A phenylalanine on one strand of the JAB domain-containing protein from Bradymonadales lay under the CDR2 loop of a designed nanobody, in a site that extended across neighbouring helices and loops. All structures and binding outcomes described here were predicted by computation, and none was measured.

The target sequence was: MSASLHRVDERWTPALLAELSTWVSAAYPEEGCGLVLQSEDGSWRFHPCENVADRYHALDPEMYPRTARDFYMIDPMEFVRVDERGEHLAAIVHSHPDVGDYFSAEDVAAATFPRDSEEEALEPIYPDTDYLVVSVRKGQADGATLFRFLEEQGGFEGVRRFEAPELHRGEAALKGSAEAVS

The starting nanobody was: DVQLVESGGGLVQPGGSLRLSCAASGFTFSASSMSWFRQAPGKEREFIGAIYLLASRAFYAVSEKGRFTISRDNSKNTLYLQMNSLRPEDTAVYYCAATPRQTAPRRSSDFQYWGQGTLVTVSS

The two are predicted to dock like this:
């Protein structure tokens, strides 16, 4: 463990948190999603994504049995574009409507390579990518937990929790920018 | 109209090597997880391994570690299977499969698109 694990990662800025929280809250009562991307210069931005779960469910409900109400799917082309731009996928963001910001067994399964038994060690598909789960209740983000795969723990652990005030602190700046644009 | 076309199968002696290709069209190759399966006569279709969408490495079934290598060339829309130290037990029809899932599927029912297969016979 390095000294950096004792420090708040300031790249999770109030503006970034407000933007992602606003986006995924707007999807309520469905799951919202998006990506936190690191550009070549080290800066972070939120990239909002459509949850395409309903589109795939409609195409083949046996292959894709879950809907946007309790599942998220990001268009695979979003990941291709990130790679083509040479950006780093710092985090995958999704929301949980009305059930809290935990990392479920299904979330773990989606983030790891298959295993033949529970005795095999978990291995993350994207070892340098975190997962931010945002709790949205009645259309309002009320907390979020950042999950990271820790090799010493052999799994994903919540390494930082953002409380509701922290998620919303940057909203005034976003509203000012939106008014200037419109 | 998605197409996956396997090629490179044939007769090879035990201990030999063979490289299979899977040419893909009709979908965005680089945005898909790709896999190899095989089916020996009288047996169920068996997962060999996959390259999952943007995963850090290829994934292989435990039984095939060390002899087979999966790779992809996005510029040619082609998936490859390099097979070394071949044994008679490797005799099978080899299939290429694709899915847009971001997860790491390994069951044949998890894959949306399939090729028609290429026969590999390992015999002296």
């Amino acid at each position: 463990m390095s000294a950096s694990l004792h420090r708040v990662d300031e790249r999770w800025t109030p503006a970034l948190l407000a933007e992602l929280s606003t986006w995924v809250s707007a999807a309520y009562p469905e799951e919202g999603c998006g990506l936190v991307l690191q550009s070549e210069d080290g800066s972070w931005r939120f990239h909002p994504c459509e949850n395409v779960a309903d589109r795939y469910h409609a195409l083949d409900p046996e292959m894709y049995p879950r809907t946007a109400r309790d599942f998220y799917m990001i268009d695979p082309m979003e990941f291709v574009r990130v790679d083509e731009r040479g950006e780093h996928l710092a985090a995958i963001v999704h929301s949980h409507p009305d059930v809290g910001d935990y990392f479920s067994a299904e979330d773990v399964a989606a983030a790891t390579f298959p295993r033949d038994s529970e005795e095999e060690a978990l291995e993350p598909i994207y070892p340098d990518t975190d997962y931010l789960v945002v709790s949205v209740r009645k259309g309002q983000a009320d907390g979020a937990t950042l999950f990271r795969f820790l090799e010493e723990q052999g799994g994903f652990e919540g390494v930082r929790r953002f409380e509701a005030p922290e998620l919303h602190r940057g909203e005034a700046a976003l509203k000012g920018s939106a008014e200037a644009v419109s | 109209d998605v197409q996956l076309v396997e090629s490179g199968g044939g007769l090879v002696q035990p201990g030999g090597s063979l490289r299979l290709s899977c040419a893909a069209s009709g979908f965005t190759f680089s945005a898909s997880s790709m896999s190899w399966f095989r089916q020996a006569p009288g047996k169920e279709r068996e997962f060999i391994g996959a390259i999952y969408l943007l995963a850090s490495r290829a994934f292989y079934a435990v039984s095939e570690k060390g002899r087979f290598t999966i790779s992809r060339d996005n510029s040619k829309n082609t998936l490859y299977l390099q097979m070394n130290s071949l044994r008679p037990e490797d005799t099978a029809v080899y299939y290429c499969a694709a899915t847009p899932r971001q997860t790491a599927p390994r069951r044949s029912s998890d894959f949306q698109y399939w090729g028609q297969g290429t026969l590999v016979t390992v015999s002296s």

Residues were numbered sequentially along each chain, without an antibody numbering scheme. Each step introduced mutations into the parent sequence, meaning the best nanobody up to that point, and was compared with it.

Step 1 tested A31L+A104G. In CDR1, A31 had rested against target P76, while A104 in CDR3 had touched target P114 and I125. Predicted binding was much weaker, and the pair was discarded. L31 met target V80, G104 formed a backbone hydrogen bond with target A110, and binder T28 lost target M77. The larger leucine may have displaced CDR1 along the helix, but this step could not separate the two mutations.

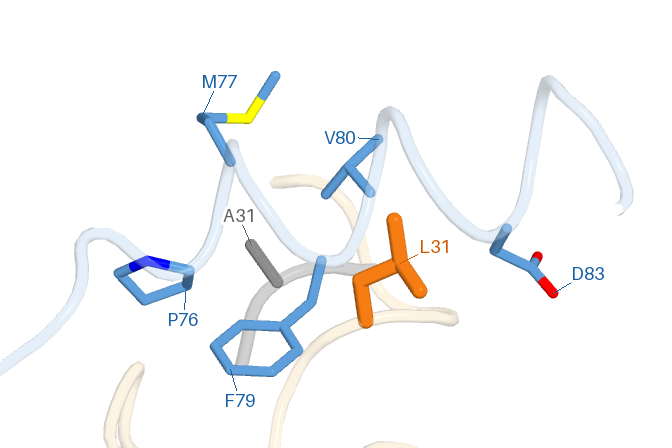
A31L is shown with the old side chain in gray, the new one in orange, and target P76, M77, F79, V80 and D83 in blue. Throughout, dashed lines are the polar contacts of just the one model drawn; the discussion ignores those that don't recur across predictions.

Step 2 made L53V in CDR2, where leucine had packed against target P76 and F79 and hydrogen-bonded through its backbone to target Y126. The variant was predicted to bind far worse and was dropped. It could not be placed reliably on the target. A shorter, β-branched side chain plausibly failed to reach the hydrophobic face of the helix.

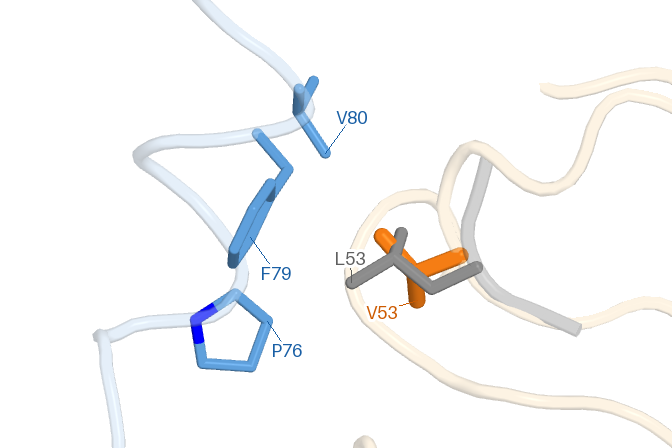
L53V is shown beside target P76, F79 and V80.

In step 3, R106L replaced a CDR3 arginine that had lain against target P114 and formed a salt bridge with target D116. Predicted affinity decreased, so arginine stayed. Leucine preserved only the proline contact, suggesting that this partly polar edge of the site suited a long side chain with a charged tip.

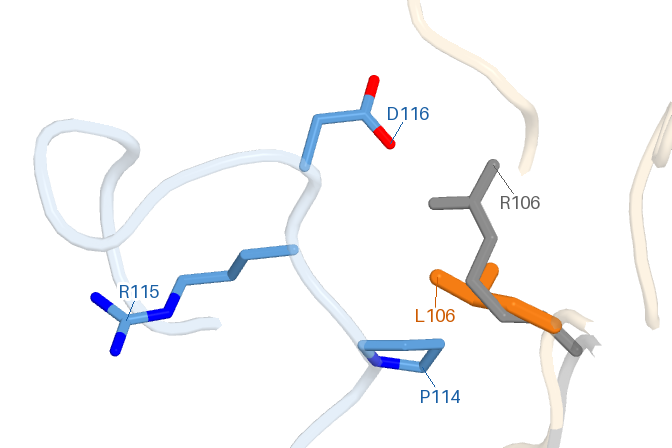
R106L is shown with target P114, R115 and D116.

Step 4 combined A55V+F59V in CDR2. Both original residues had contacted target F113, and F59 had also reached target P114. The pair was predicted to impair binding severely and was set aside, with no dependable binding geometry to inspect. Crowding at position 55, loss of the aromatic ring at 59, or both could have been responsible.

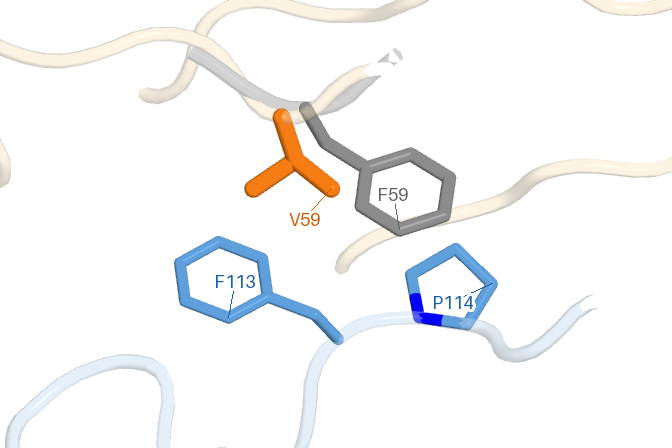
F59V is shown next to target F113 and P114.

Step 5 applied A104G alone, removing the methyl group from the residue that had touched target P114 and I125. Predicted binding was stronger, and this variant became the parent sequence. Glycine only grazed target A110 and I125, so added packing at this position did not explain the gain. CDR3 may have settled more easily with less bulk and a freer backbone. The result also implicated A31L, alone or in combination, in the loss at step 1.

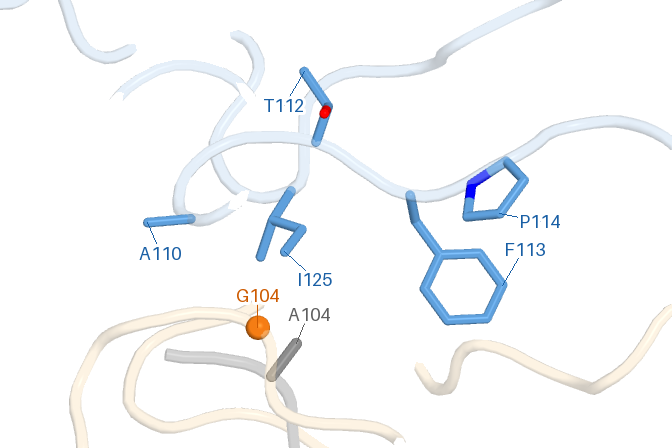
A104G is shown among target A110, T112, F113, P114 and I125.

Step 6 introduced A55D at a CDR2 position that now made only light contact with target I125 and Y126. The mutation was predicted to destabilize the complex greatly and was not kept. No reliable arrangement of the two chains emerged. Aspartate probably brought unwelcome bulk and charge to a largely nonpolar surface.

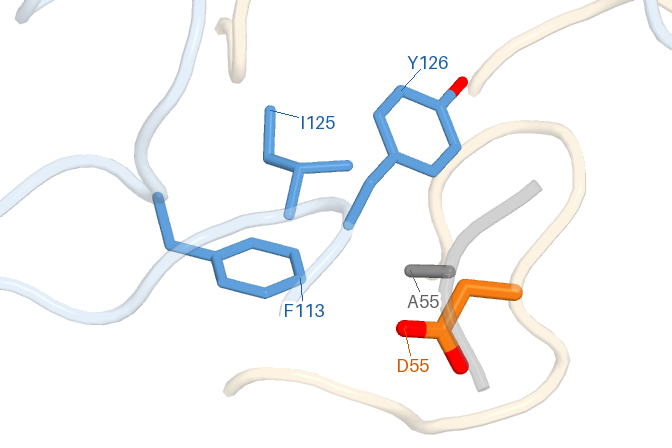
A55D is shown near target F113, I125 and Y126.

In step 7, G104V placed a branched side chain where glycine had skimmed target A110 and I125. Predicted affinity decreased sharply, and glycine was retained. The position of the nanobody became uncertain. Since even alanine had been less favorable than glycine, a shortage of room was a likely cause.

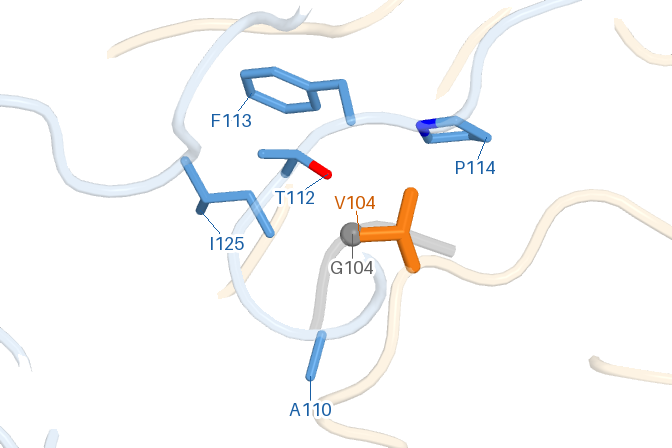
G104V is shown with target A110, T112, F113, P114 and I125.

Step 8 examined Y52M, at a CDR2 tyrosine that had sat against target F113 and I125. This variant was predicted to bind much worse and was rejected. Methionine reached the same target residues, but binder F47 lost target F113 and binder F59 lost target I125. The rigid ring may have organized the surrounding aromatic cluster in a way that a flexible chain could not.

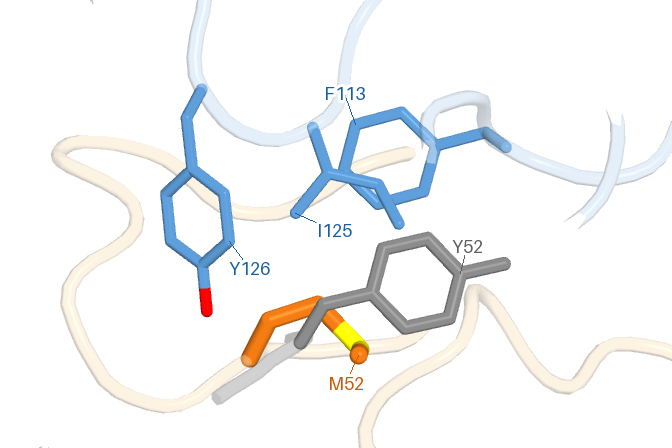
Y52M is shown beside target F113, I125 and Y126.

Step 9 repeated R106L in the parent sequence carrying G104, where the arginine had leaned on target F113 and P114. Predicted binding was far weaker, and R106 remained. Leucine scarcely reached target P114, and binder F47 parted from target F113. This parent sequence had shown no salt bridge to target D116, so the value of arginine probably included its reach and packing as well as its charge.

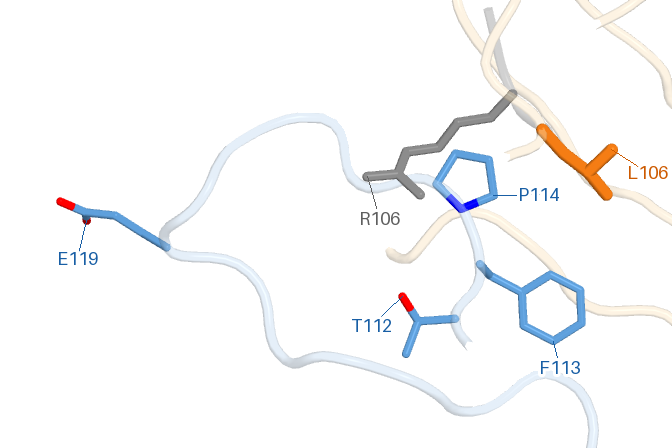
R106L is shown with target T112, F113, P114 and E119.

Step 10 brought together F59Y+P100A+R101N. F59 had contacted target F113, E123 and I125. In CDR3, P100 had touched target Y56 and M73, and R101 had lain against target Y64 while hydrogen-bonding to the backbone of target M63. The set was predicted to impair binding greatly and was abandoned. Of those target partners, Y59 kept only F113, A100 only Y56, and N101 only Y64. Thinner packing in two regions was a plausible cause, although no single mutation could be blamed.

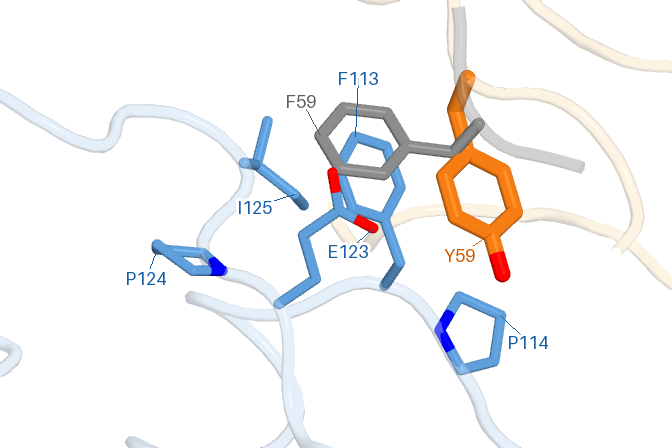
F59Y is shown among target F113, P114, E123, P124 and I125.

Step 11 made R57Y, exchanging the CDR2 arginine that had formed a salt bridge with target E123. A large decrease in predicted affinity followed, leaving the parent sequence unchanged. The complex could not be modelled with confidence. Tyrosine carries no positive charge to pair with glutamate, which may account for the loss.

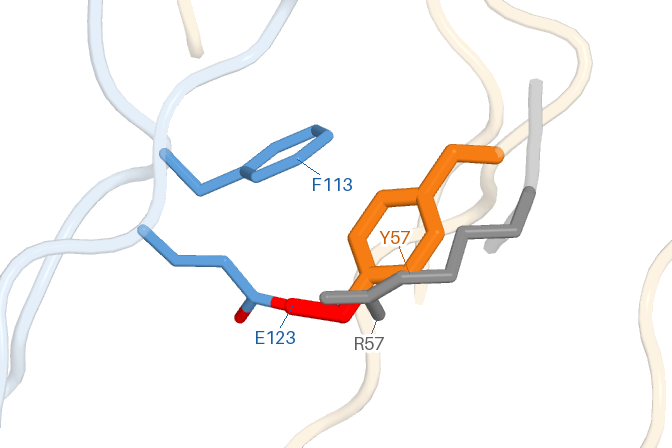
R57Y is shown next to target F113 and E123.

In step 12, G104L put leucine in place of the glycine that had brushed target A110 and I125. The nanobody was predicted to bind far worse, and the mutation was dropped. As with valine, no well-defined complex was obtained. Leucine lacks β-branching, so bulk seemed a better explanation for both results than branching next to the backbone.

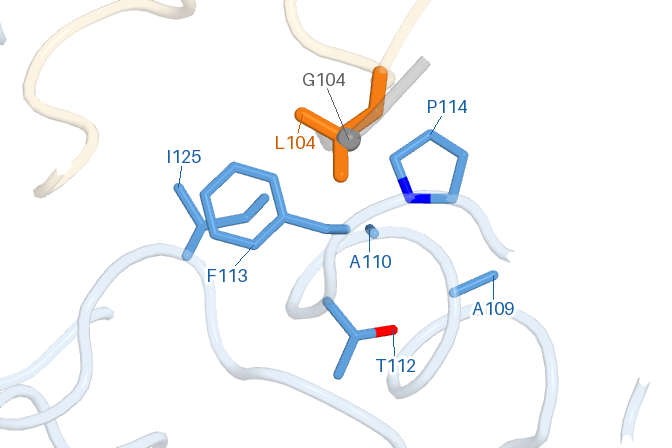
G104L is shown with target A109, A110, T112, F113, P114 and I125.

Step 13 paired S30M+T103G. S30 in CDR1 had been at the margin of contact with target V80, and T103 in CDR3 had rested on target A110. The pair was predicted to stabilize the complex, and both mutations entered the parent sequence. M30 now packed against target V80, whereas G103 made only glancing contact with target A110 and I125. Better hydrophobic coverage of the helix, a more pliable CDR3 with adjacent glycines, or both may have contributed.

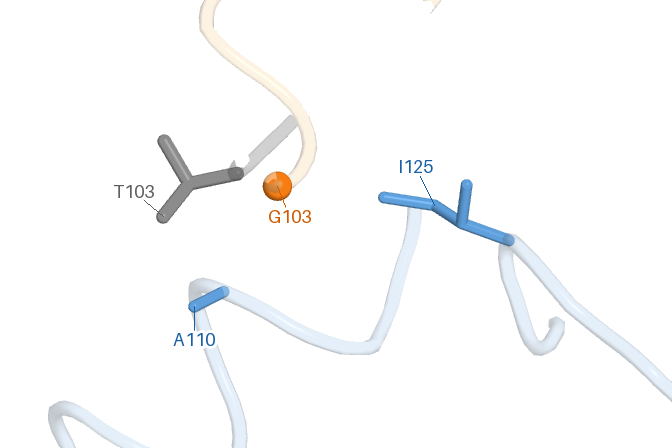
T103G is shown beside target A110 and I125.

Step 14 tested F59N, at the CDR2 ring that had spanned target F113, E123 and I125. Predicted binding was much weaker, so phenylalanine was kept. Asparagine still touched target F113 and gained a hydrogen bond to target E123, but it no longer reached target I125. The polar bond apparently did not compensate for a broad nonpolar face.

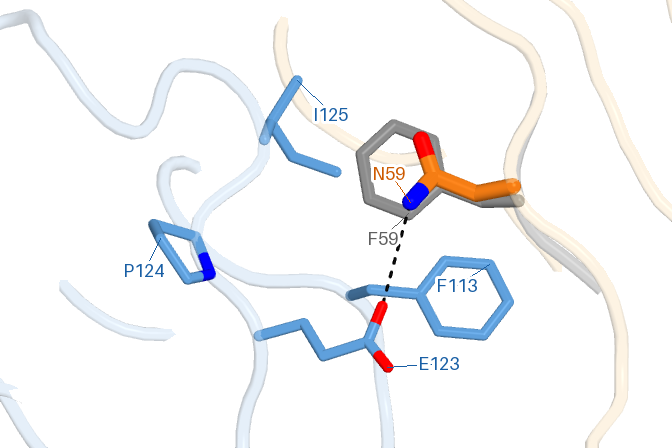
F59N is shown with target F113, E123, P124 and I125.

Step 15 introduced G104N, where glycine had still lain just within reach of target A110 and I125. The mutation was predicted to impair binding and was not carried forward. Asparagine hydrogen-bonded to the backbone of target A109 and T112 and packed against target I125. These bonds may have partly offset its bulk, as the loss was milder than with valine or leucine, although the parent sequence also differed.

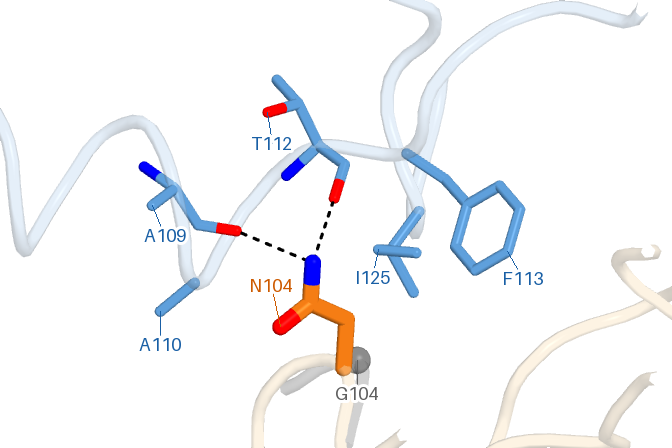
G104N is shown among target A109, A110, T112, F113 and I125.

Step 16 altered CDR3 with R101L+Q102L+Q112E. R101 had engaged target Y64 and the backbone of target M63, Q102 had touched target I74 and F79, and Q112 had both packed against and hydrogen-bonded to target Y64. Predicted affinity increased, and the variant became the parent sequence. L101 moved onto target M73, and L102 lay against target F79 and Y126. E112 preserved the interactions with target Y64 and added contact with target M63, while the backbone of binder G103 gained a hydrogen bond to target Y126. The leucines plausibly suited this surface of methionine and aromatic side chains, but the benefit could be assigned only to the whole set.

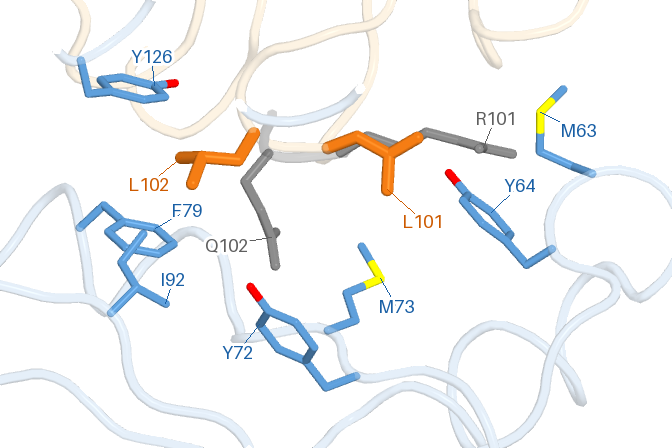
Q102L and R101L are shown with target M63, Y64, M73, F79 and Y126.

Step 17 made Y52Q, replacing the CDR2 ring that had continued to contact target F113 and I125. The mutation was predicted to destabilize the complex markedly, and tyrosine was retained. Glutamine kept target I125 but lost target F113, as did binder F47, and binder T28 and A31 lost their contacts with the target helix. Together with Y52M, this suggested that an aromatic ring here helped to seat the wider interface.

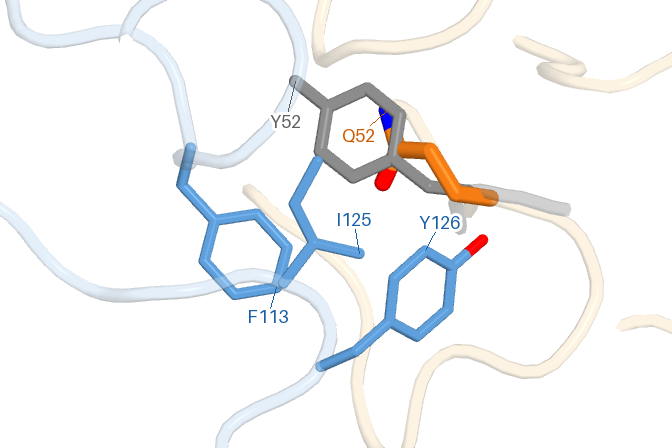
Y52Q is shown near target F113, I125 and Y126.

The best design overall came from step 16 and carried S30M+R101L+Q102L+T103G+A104G+Q112E. It was predicted to bind far better than the starting nanobody, and its interface was modelled with confidence.

Its sequence was: DVQLVESGGGLVQPGGSLRLSCAASGFTFMASSMSWFRQAPGKEREFIGAIYLLASRAFYAVSEKGRFTISRDNSKNTLYLQMNSLRPEDTAVYYCAATPLLGGPRRSSDFEYWGQGTLVTVSS

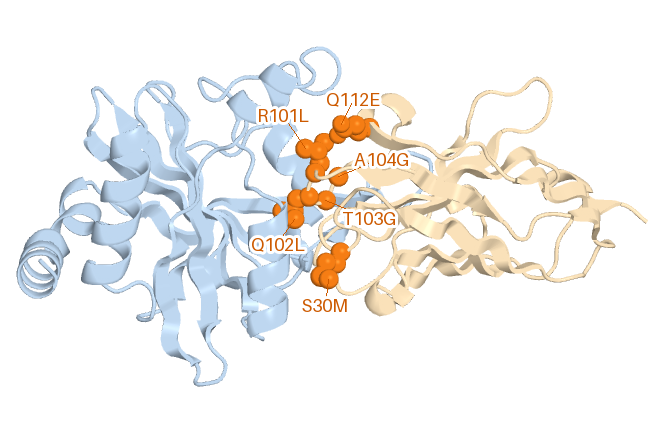
The whole final complex is shown with the target in pale blue, the nanobody in pale orange, and side chains that differ from the start as orange spheres.

Taken together, the predictions favored a binder that covered two hydrophobic regions. Around target F113 and I125, they preferred aromatic rings at binder Y52 and F59, accompanied by framework F47. Arginines flanked this cluster, with R57 paired to target E123 and R106 lying along target F113 and P114. On the target helix bearing P76, F79 and V80, they preferred leucine to valine at binder position 53, with M30, A31, L54 and L102 completing the nonpolar cover. Binder P100, L101 and E112 extended the interface toward target Y64 and M73. Support for M30, L101, L102, G103 and E112 came only from combined mutations.

The predictions also favored a compact CDR3 beside target A110 and I125, most clearly with glycine at binder position 104. They disfavored every side chain tried there, as well as aspartate at 55, flexible or small polar replacements for the rings at 52 and 59, loss of either arginine, and probably leucine at 31. New hydrogen bonds did not make up for removing a well-packed ring or for filling a position that appeared to need space.